# Reading a nanobody interface on a TfoX/Sxy protein

The surface this nanobody covers belongs to a TfoX/Sxy family protein from Rhodobacterales. It combines several strands with neighboring loops, and presents aliphatic and aromatic side chains along with some lysines. All structures and binding effects described here are predicted by computation, and none has been measured.

Target sequence, possibly a single domain: MFGGLAIYADGNIFALLMGSGNLMLKAKGDLAQALQDEGCTQFTYNTKSKIPTAMPYWTLPDAAMDDHELACGWARGSLRQNS

Starting nanobody: QVQLVESGGALVQPGGSLRLSCAASGFTSIPSEIRWYRQAPGKEREWVAGMLPFLGETSYEDSVKGRFTISRDDARNTVYLQMNSLKPEDTAVYYCNVDYYGDYWGQGTQVTVSS

This is the structural model for those sequences.
Amino acid sequence: MFGGLAIYADGNIFALLMGSGNLMLKAKGDLAQALQDEGCTQFTYNTKSKIPTAMPYWTLPDAAMDDHELACGWARGSLRQNS
Amino acid sequence: QVQLVESGGALVQPGGSLRLSCAASGFTSIPSEIRWYRQAPGKEREWVAGMLPFLGETSYEDSVKGRFTISRDDARNTVYLQMNSLKPEDTAVYYCNVDYYGDYWGQGTQVTVSS
């Protein structure tokens, strides 16, 4: 079974905490493109048909893992997009 | 082509129960999110319940929490909304919504709760 937790603000999901401990940020459109431009990876989910399905969740940039202000900036972007 | 068809709406007395169904077709992979919305006459459409099928996570609007349950039957490609302890303020057209490379909506099914 896939493991993870959804993280909400005011009833709107903006992030996943994966069973591995990795944080993934919900992002679509321009925000997803910005994360992709930073070299971030989009989450894919394998169904029983074994066709990977791209989900709107992305890793954070490495710089944000070492800088709480950068991490908060990305998270605020997701909150604005997904509320 | 992706299609969502709601059913199960009816006239019921206060305190009653209904189960709404949303039959989905045309999906080639699991959607990222499934939701129920409702719209009462003269009001804006409002979110009622949601689910992340790949995680099994569910969420509910405060006024329905503990009374409504969203669920999914993978084999039938169908989503359900079990509605218990119905109140007149639950009267609305109920819509199924799926996030799958864009938003898809059903036609709605009318629920009326009245003595």
């Amino acid at each position: 079974m896939f493991g993870g937790l959804a993280i909400y603000a005011d009833g709107n999901i903006f992030a996943l905490l994966m069973g591995s401990g990795n944080l993934m940020l919900k992002a679509k459109g321009d925000l997803a493109q910005a994360l992709q431009d930073e070299g971030c990876t989009q989450f894919t989910y394998n169904t029983k048909s074994k066709i990977p399905t791209a989900m709107p969740y992305w890793t954070l940039p490495d710089a944000a893992m070492d800088d709480h202000e950068l991490a908060c900036g990305w998270a605020r972007g997701s909150l604005r997009q997904n509320s | 082509q992706v299609q969502l068809v709601e059913s199960g709406g009816a006239l019921v007395q206060p305190g009653g129960s209904l189960r709404l169904s949303c039959a989905a077709s045309g999906f080639t992979s699991i959607p990222s999110e499934i939701r129920w919305y409702r719209q009462a006459p003269g009001k804006e459409r409002e979110w009622v319940a949601g689910m992340l099928p790949f995680l099994g996570e569910t969420s509910y609007e405060d006024s329905v929490k503990g009374r409504f349950t969203i669920s999914r039957d993978d084999a039938r490609n169908t989503v359900y909304l079990q509605m218990n302890s119905l109140k007149p303020e639950d009267t609305a057209v109920y819509y199924c919504n799926v996030d799958y490379y864009g938003d898809y909506w059903g036609q709605g099914t009318q629920v009326t709760v009245s003595s």

Numbering runs sequentially along each chain rather than following an antibody scheme. Mutations are always in the binder, and each step is compared with the parent, the best design so far.

## Step 1

Could S29N+L55A+E57L cost the binder some of its grip on the target?

Yes, the predicted grip loosens. In the parent, S29 in CDR1 rests against target T53, while L55 and E57 in CDR2 meet target F2 and G4, and target A6, respectively. Alanine offers less nonpolar surface than leucine, which may matter, but the variant has no reliable pose and no single mutation can be blamed.

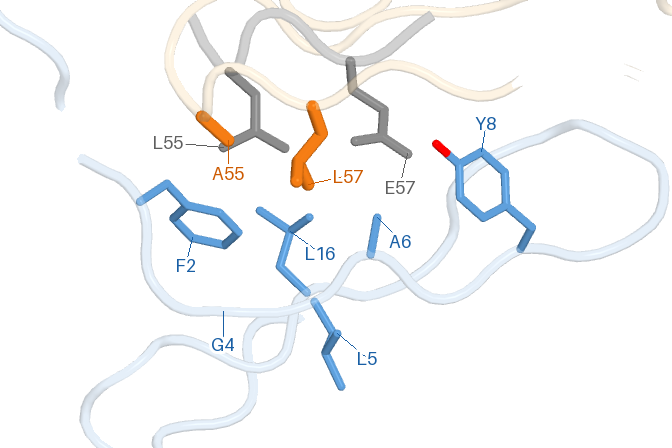
E57L and L55A near target F2, G4, A6 and Y8, with old side chains in gray, new ones in orange and target residues in blue. The close-ups each come from a single predicted structure, whose polar contacts are dashed; only those that persist from model to model count as bonds in the text.

## Step 2

Explain how I30Q+L55N+S59N changes binding to the target.

It erodes predicted binding. The parent's I30 in CDR1 lies against target Y45 and T47, and its S59 in CDR2 against target Y8. Exchanging the greasy I30 and L55 for polar amides plausibly weakens hydrophobic contact, although the new pose is too uncertain to check.

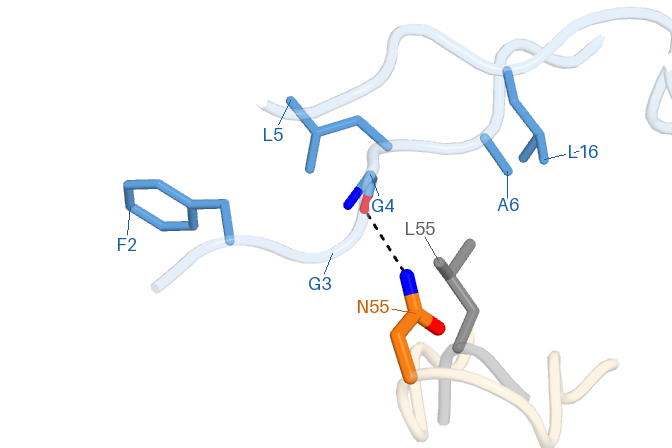
L55N beside target F2, G3, G4 and L16.

## Step 3

Would D99Q tighten or loosen the grip on the target?

Neither, the model suggests. D99 in CDR3 forms a salt bridge with target K28, whereas the neutral glutamine hydrogen-bonds to target K26. One polar contact seems to compensate for the other.

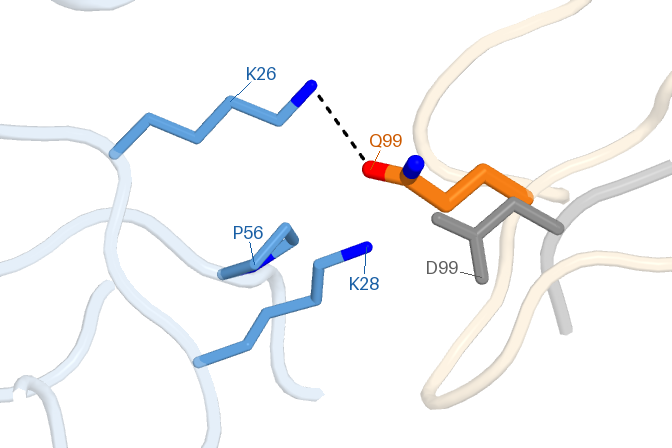
D99Q with target K26, K28 and P56.

## Step 4

Is the interaction with the target likely to be reinforced by E57Y?

No, it is predicted to stay much as it is. The tyrosine keeps the contact with target A6 and also reaches target F2 and Y8, while binder D99 gains a salt bridge to target K26. Binder L55 loses target G4, however, so the gains and the loss may cancel.

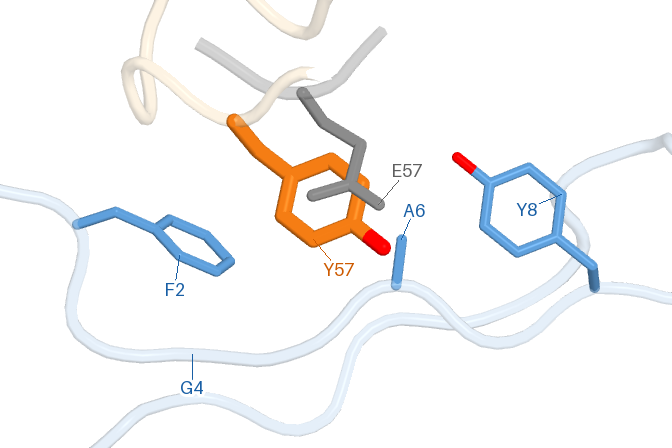
E57Y among target F2, G4, A6 and Y8.

## Step 5

Does S32V+L55G+D99M strengthen how the binder holds onto the target?

No, predicted binding gets much weaker, and no dependable pose emerges. The parent's S32 in CDR1 sits against target P56. Valine adds a branch there, glycine removes the side chain that meets target F2, and methionine cannot form a salt bridge with target K28. Any of these could contribute.

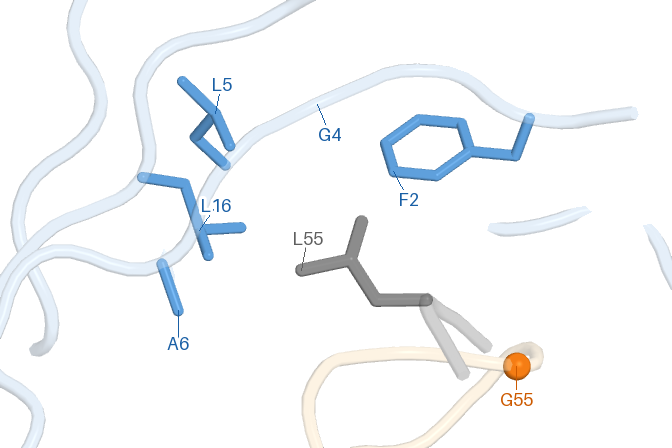
L55G, overlaid on the parent's pose, near target F2, G4 and L16.

## Step 6

Explain whether the I30F+E33D+F54L variant gains or loses affinity for the target compared with the parent.

It loses a great deal of predicted affinity. The parent's F54 in CDR2 nestles among target L16, F43, Y45, M55 and Y57, and its E33 in CDR1 pairs with target K26. Leucine may underfill that pocket, aspartate may fall short of the lysine, and phenylalanine may crowd target Y45. Without a trustworthy pose, these remain guesses.

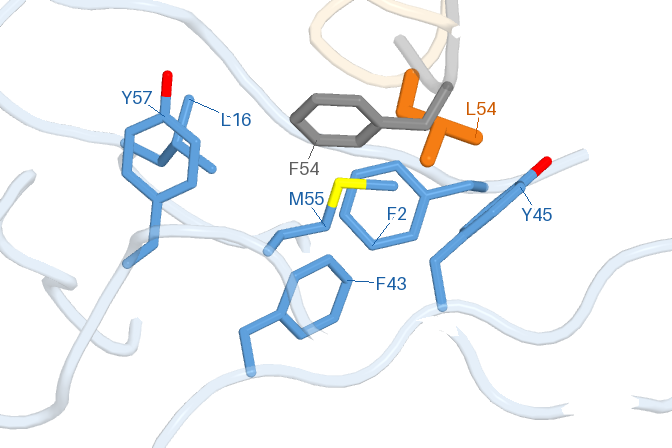
F54L, overlaid on the parent's pose, among target L16, F43, Y45, M55 and Y57.

## Step 7

Could I30A+P31T+L55I cost the binder some of its grip on the target?

Yes, the predicted grip loosens sharply, leaving the binder's placement unclear. Alanine shortens the side chain facing target Y45, and isoleucine changes the shape presented to target F2. The parent's P31 only grazes target M55, but proline restrains the backbone, so replacing it could also unsettle CDR1.

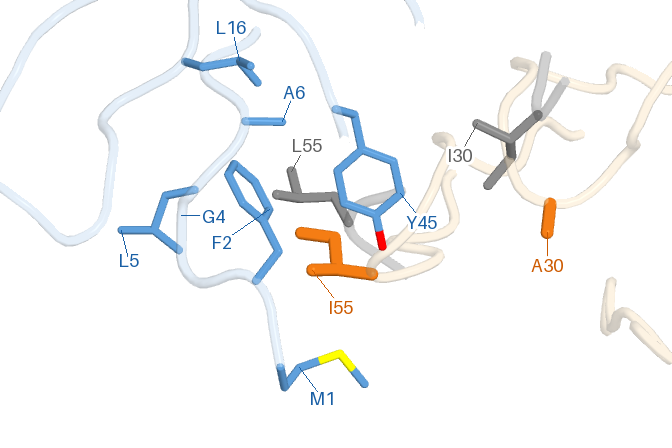
L55I and I30A, overlaid on the parent's pose, with target F2, G4, L16 and Y45.

## Step 8

Explain how S29H+P31L+E57M changes binding to the target.

It leaves predicted binding about as is. H29 still meets target T53, M57 still meets target A6, and L31 makes no lasting contact. Binder W47 in the framework picks up target G11 and binder D99 pairs with target K26, while binder L55 loses target G4. The binder's P31 therefore appears replaceable, at least in this combination.

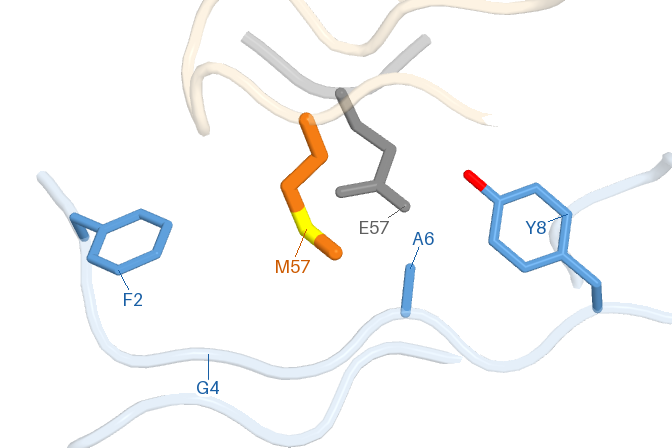
E57M near target F2, G4, A6 and Y8.

## Step 9

Would F54T tighten or loosen the grip on the target?

Loosen it greatly, according to the prediction, which no longer settles on a pose. This mutation stands alone, so the loss belongs to binder position 54. A small polar threonine probably cannot fill the hydrophobic, aromatic-rich pocket that the phenylalanine ring occupies.

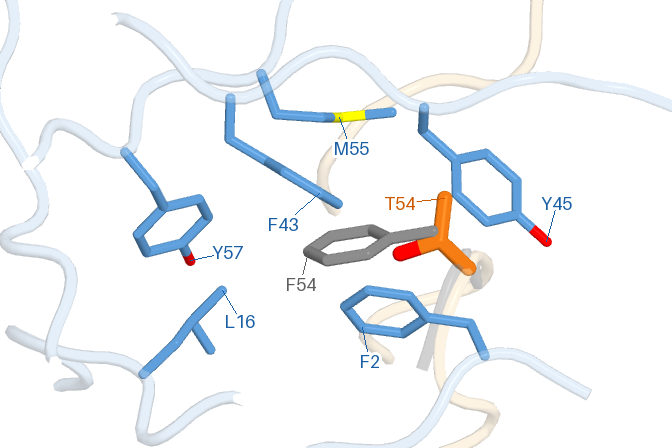
F54T, overlaid on the parent's pose, among target L16, F43, Y45, M55 and Y57.

## Step 10

Is the interaction with the target likely to be reinforced by I30Y+F54I+E57I?

No, it is predicted to be undermined. Tyrosine adds bulk where the parent meets target Y45, and isoleucines replace both the pocket's ring and the acid beside target A6. The pose is uncertain, but step 9 makes the lost ring a reasonable suspect.

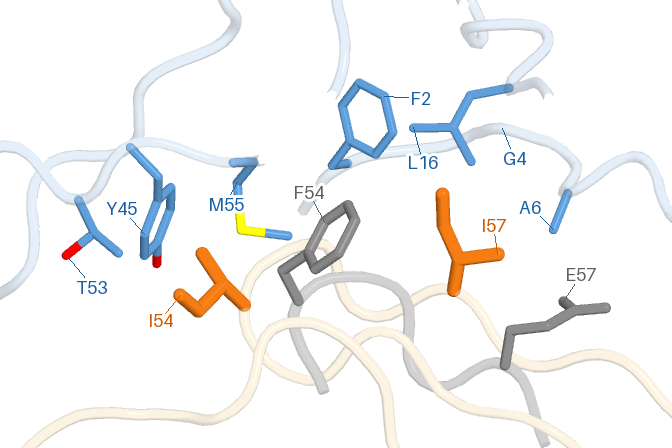
F54I and E57I with target F2, A6, L16, Y45 and M55.

## Step 11

Does S29G+S32K+L55V strengthen how the binder holds onto the target?

No, predicted binding gets far weaker, with no convincing pose. Glycine removes the side chain touching target T53, lysine puts a long, charged group beside target P56, and valine shortens the reach toward target F2. Their separate effects cannot be read from this result.

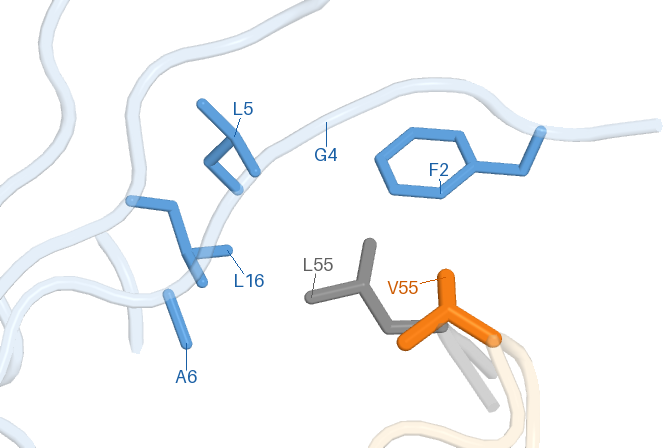
L55V, overlaid on the parent's pose, near target F2, G4 and L16.

## Step 12

Explain whether the S29N+I30Y+F54L variant gains or loses affinity for the target compared with the parent.

It loses heavily in predicted affinity and cannot be placed reliably. The CDR1 residues facing target T53 and Y45 both grow, while the pocket residue loses its ring. As in step 6, an aromatic at binder position 30 does not make up for leucine at 54.

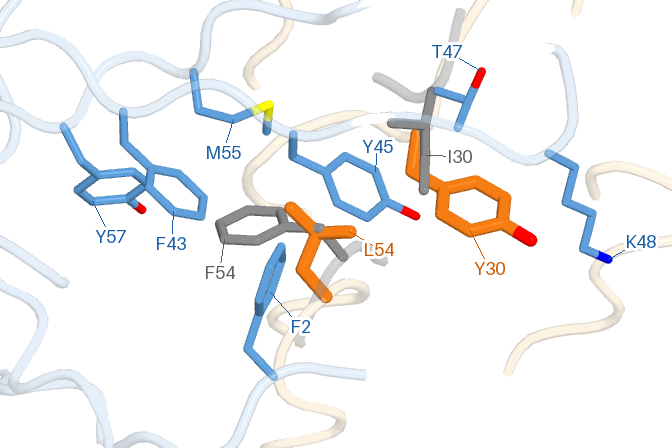
F54L and I30Y with target F43, Y45, T47, M55 and Y57.

## Step 13

Could S29G cost the binder some of its grip on the target?

No, the predicted grip tightens. Serine rests on target T53, whereas glycine only brushes target K50, I51 and T53. The gains come nearby: binder T28 forms a backbone-to-backbone hydrogen bond with target I51, binder I30 makes a backbone hydrogen bond to target T53, and binder Y100 also meets that threonine.

Glycine's small size and flexibility probably let CDR1 settle against this target loop, a benefit that the other mutations in step 11 may have masked. S29G is carried forward into the new parent.

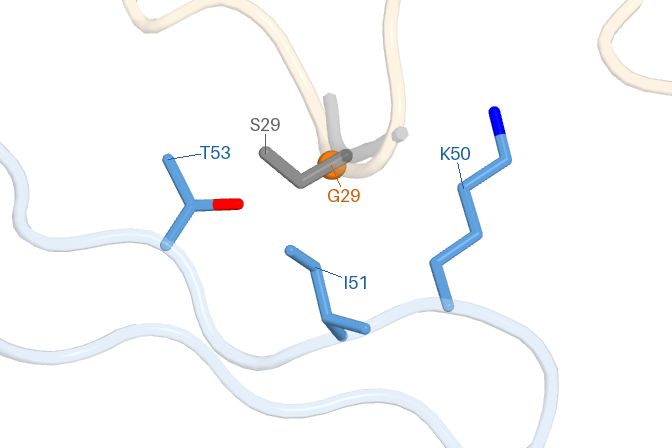
S29G beside target K50, I51 and T53.

## Step 14

Explain how D99W+Y100T+Y101I changes binding to the target.

It erodes predicted binding. In CDR3, W99 trades the salt bridge for contact with target K26, K28 and P56. T100 gives up target T53 and only skims target P56. I101 still touches target A54, but loses the tyrosine's hydrogen bond to that residue's backbone and its contact with target T53.

The new CDR1 backbone bonds also vanish, and binder F54 loses target Y57. These losses apparently outweigh gains such as a salt bridge from binder D103 to target K28.

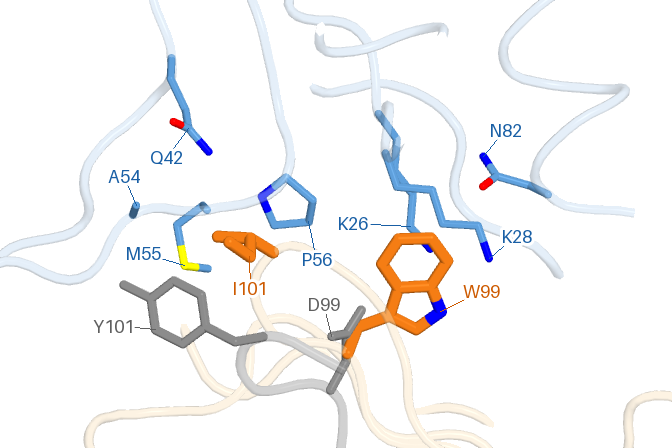
Y101I and D99W with target K26, K28, A54, M55 and P56.

## Step 15

Would S32L tighten or loosen the grip on the target?

Loosen it, and by a large predicted margin. Leucine keeps the contact with target P56 and adds target M55, yet the backbone hydrogen bonds from binder T28 and I30 disappear. The extra bulk probably pushes CDR1 out of position, costing more than the added nonpolar contact returns.

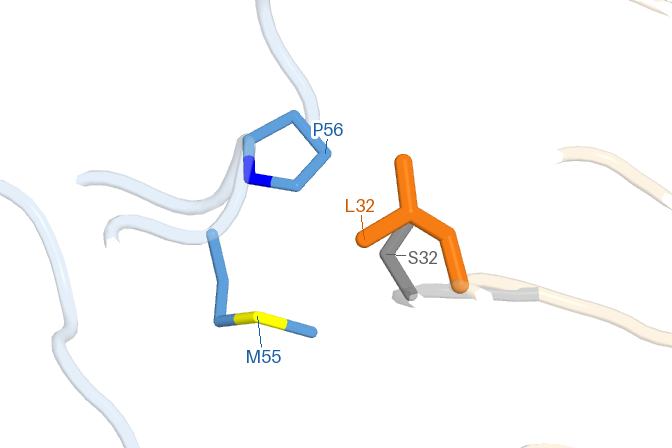
S32L against target M55 and P56.

## Step 16

Is the interaction with the target likely to be reinforced by S32L+E57R+D99E?

No, it is predicted to be badly undermined, and the pose is unresolved. Arginine reverses a charge that lies loosely beside target A6 and Y8, while glutamate lengthens the acid facing target K28. Since S32L alone causes a large predicted loss, this step says little about the other two mutations.

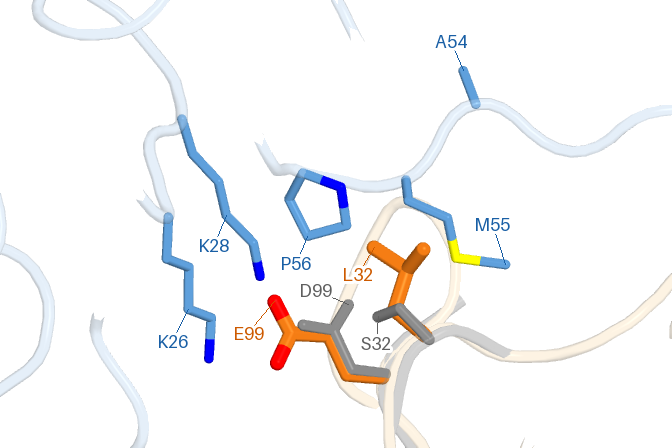
S32L and D99E, overlaid on the parent's pose, with target K26, K28, M55 and P56.

## Step 17

Does P31R+S32A+F54L strengthen how the binder holds onto the target?

No, predicted binding gets much weaker, again without a credible pose. Arginine replaces the proline near target M55, and alanine removes the hydroxyl beside target P56. Losing the ring from the pocket is a plausible cause, though the CDR1 mutations may share the blame.

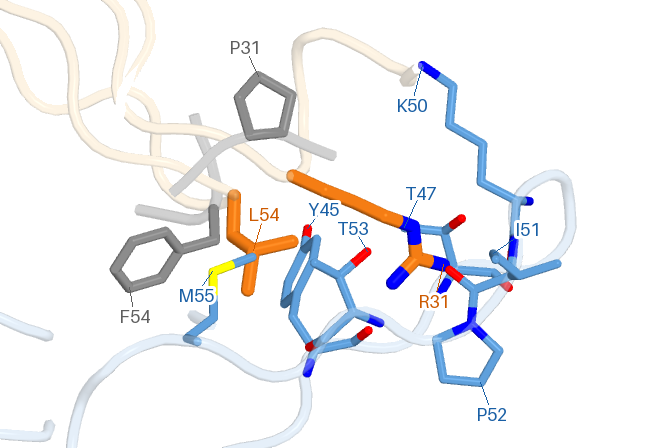
F54L and P31R, overlaid on the parent's pose, with target Y45, K50, T53 and M55.

## Step 18

Explain whether the T28F+F54W+E57D variant gains or loses affinity for the target compared with the parent.

It gains predicted affinity. F28 in CDR1 keeps the backbone bond to target I51 and now also leans on that residue. W54 retains the pocket contacts and extends to target F2, consistent with a site that suits a large aromatic ring. D57 lies against target Y8 and hydrogen-bonds to it, where glutamate made only glancing contact. None can claim the credit alone, and all three are carried forward.

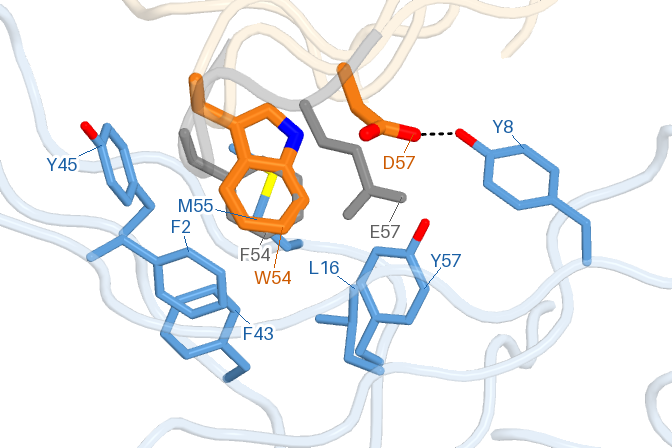
F54W and E57D with target F2, Y8, L16, F43, Y45, M55 and Y57.

## Step 19

Could G56N+S59E+D99E cost the binder some of its grip on the target?

No, the predicted grip tightens. The longer E99 forms salt bridges with both target K26 and K28, and E59 lies against target Y8, which serine scarcely reached. N56 in CDR2, like the glycine before it, makes no lasting contact.

Binder E33, W47 and L55 gain contact with target I13, Y8 and G4, respectively, while binder W54 loses target F2 and binder D57 lets go of target Y8. The better charge pairing may help, but it is not tested alone. All three mutations are kept.

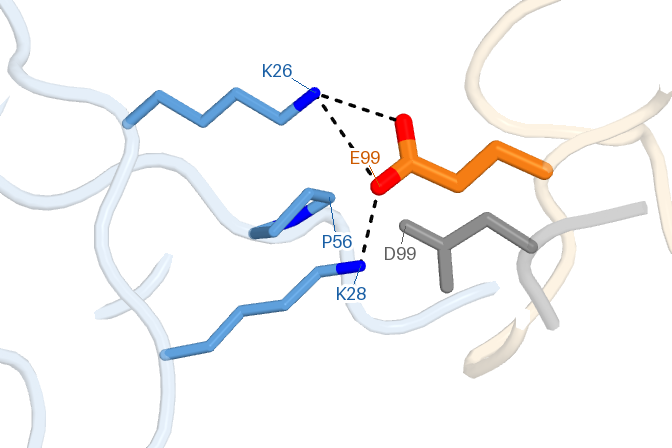
D99E with target K26, K28 and P56.

## The resulting design

The best design overall carries T28F+S29G+F54W+G56N+E57D+S59E+D99E. It is predicted to bind far better than the starting nanobody, although confidence in its modelled interface is only moderate.

Final nanobody: QVQLVESGGALVQPGGSLRLSCAASGFFGIPSEIRWYRQAPGKEREWVAGMLPWLNDTEYEDSVKGRFTISRDDARNTVYLQMNSLKPEDTAVYYCNVEYYGDYWGQGTQVTVSS

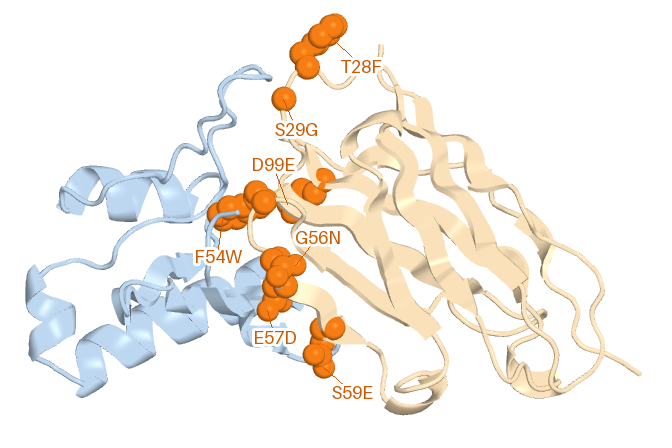
The whole final complex, with the target in pale blue, the binder in pale orange and side chains that differ from the start as orange spheres.

## What this target wants from a binder

The predictions favor a large aromatic at binder position 54, in the pocket formed by target L16, F43, Y45, M55 and Y57. Phenylalanine and tryptophan both fit, whereas every variant with threonine, leucine or isoleucine there fares worse. They also favor keeping binder L55, near target G4, and binder I30, against target Y45, although replacements for these appear only in combinations.

Along the target loop from I51 to P56, the models favor a close backbone fit. That means glycine at binder position 29, a small serine at 32, and tyrosines at 100 and 101, with room for phenylalanine at 28. Bulk at position 32 is best avoided, as are mutations that break the CDR1 backbone hydrogen bonds.

Facing target K26 and K28, the best-predicted design places glutamates at binder positions 33 and 99, though glutamine can stand in for the original aspartate at 99. Binder E59 and W47 cover target Y8, while position 57 tolerates varied side chains. Across these predictions, extra contacts appear worthwhile only when the pocket stays filled and CDR1 stays seated.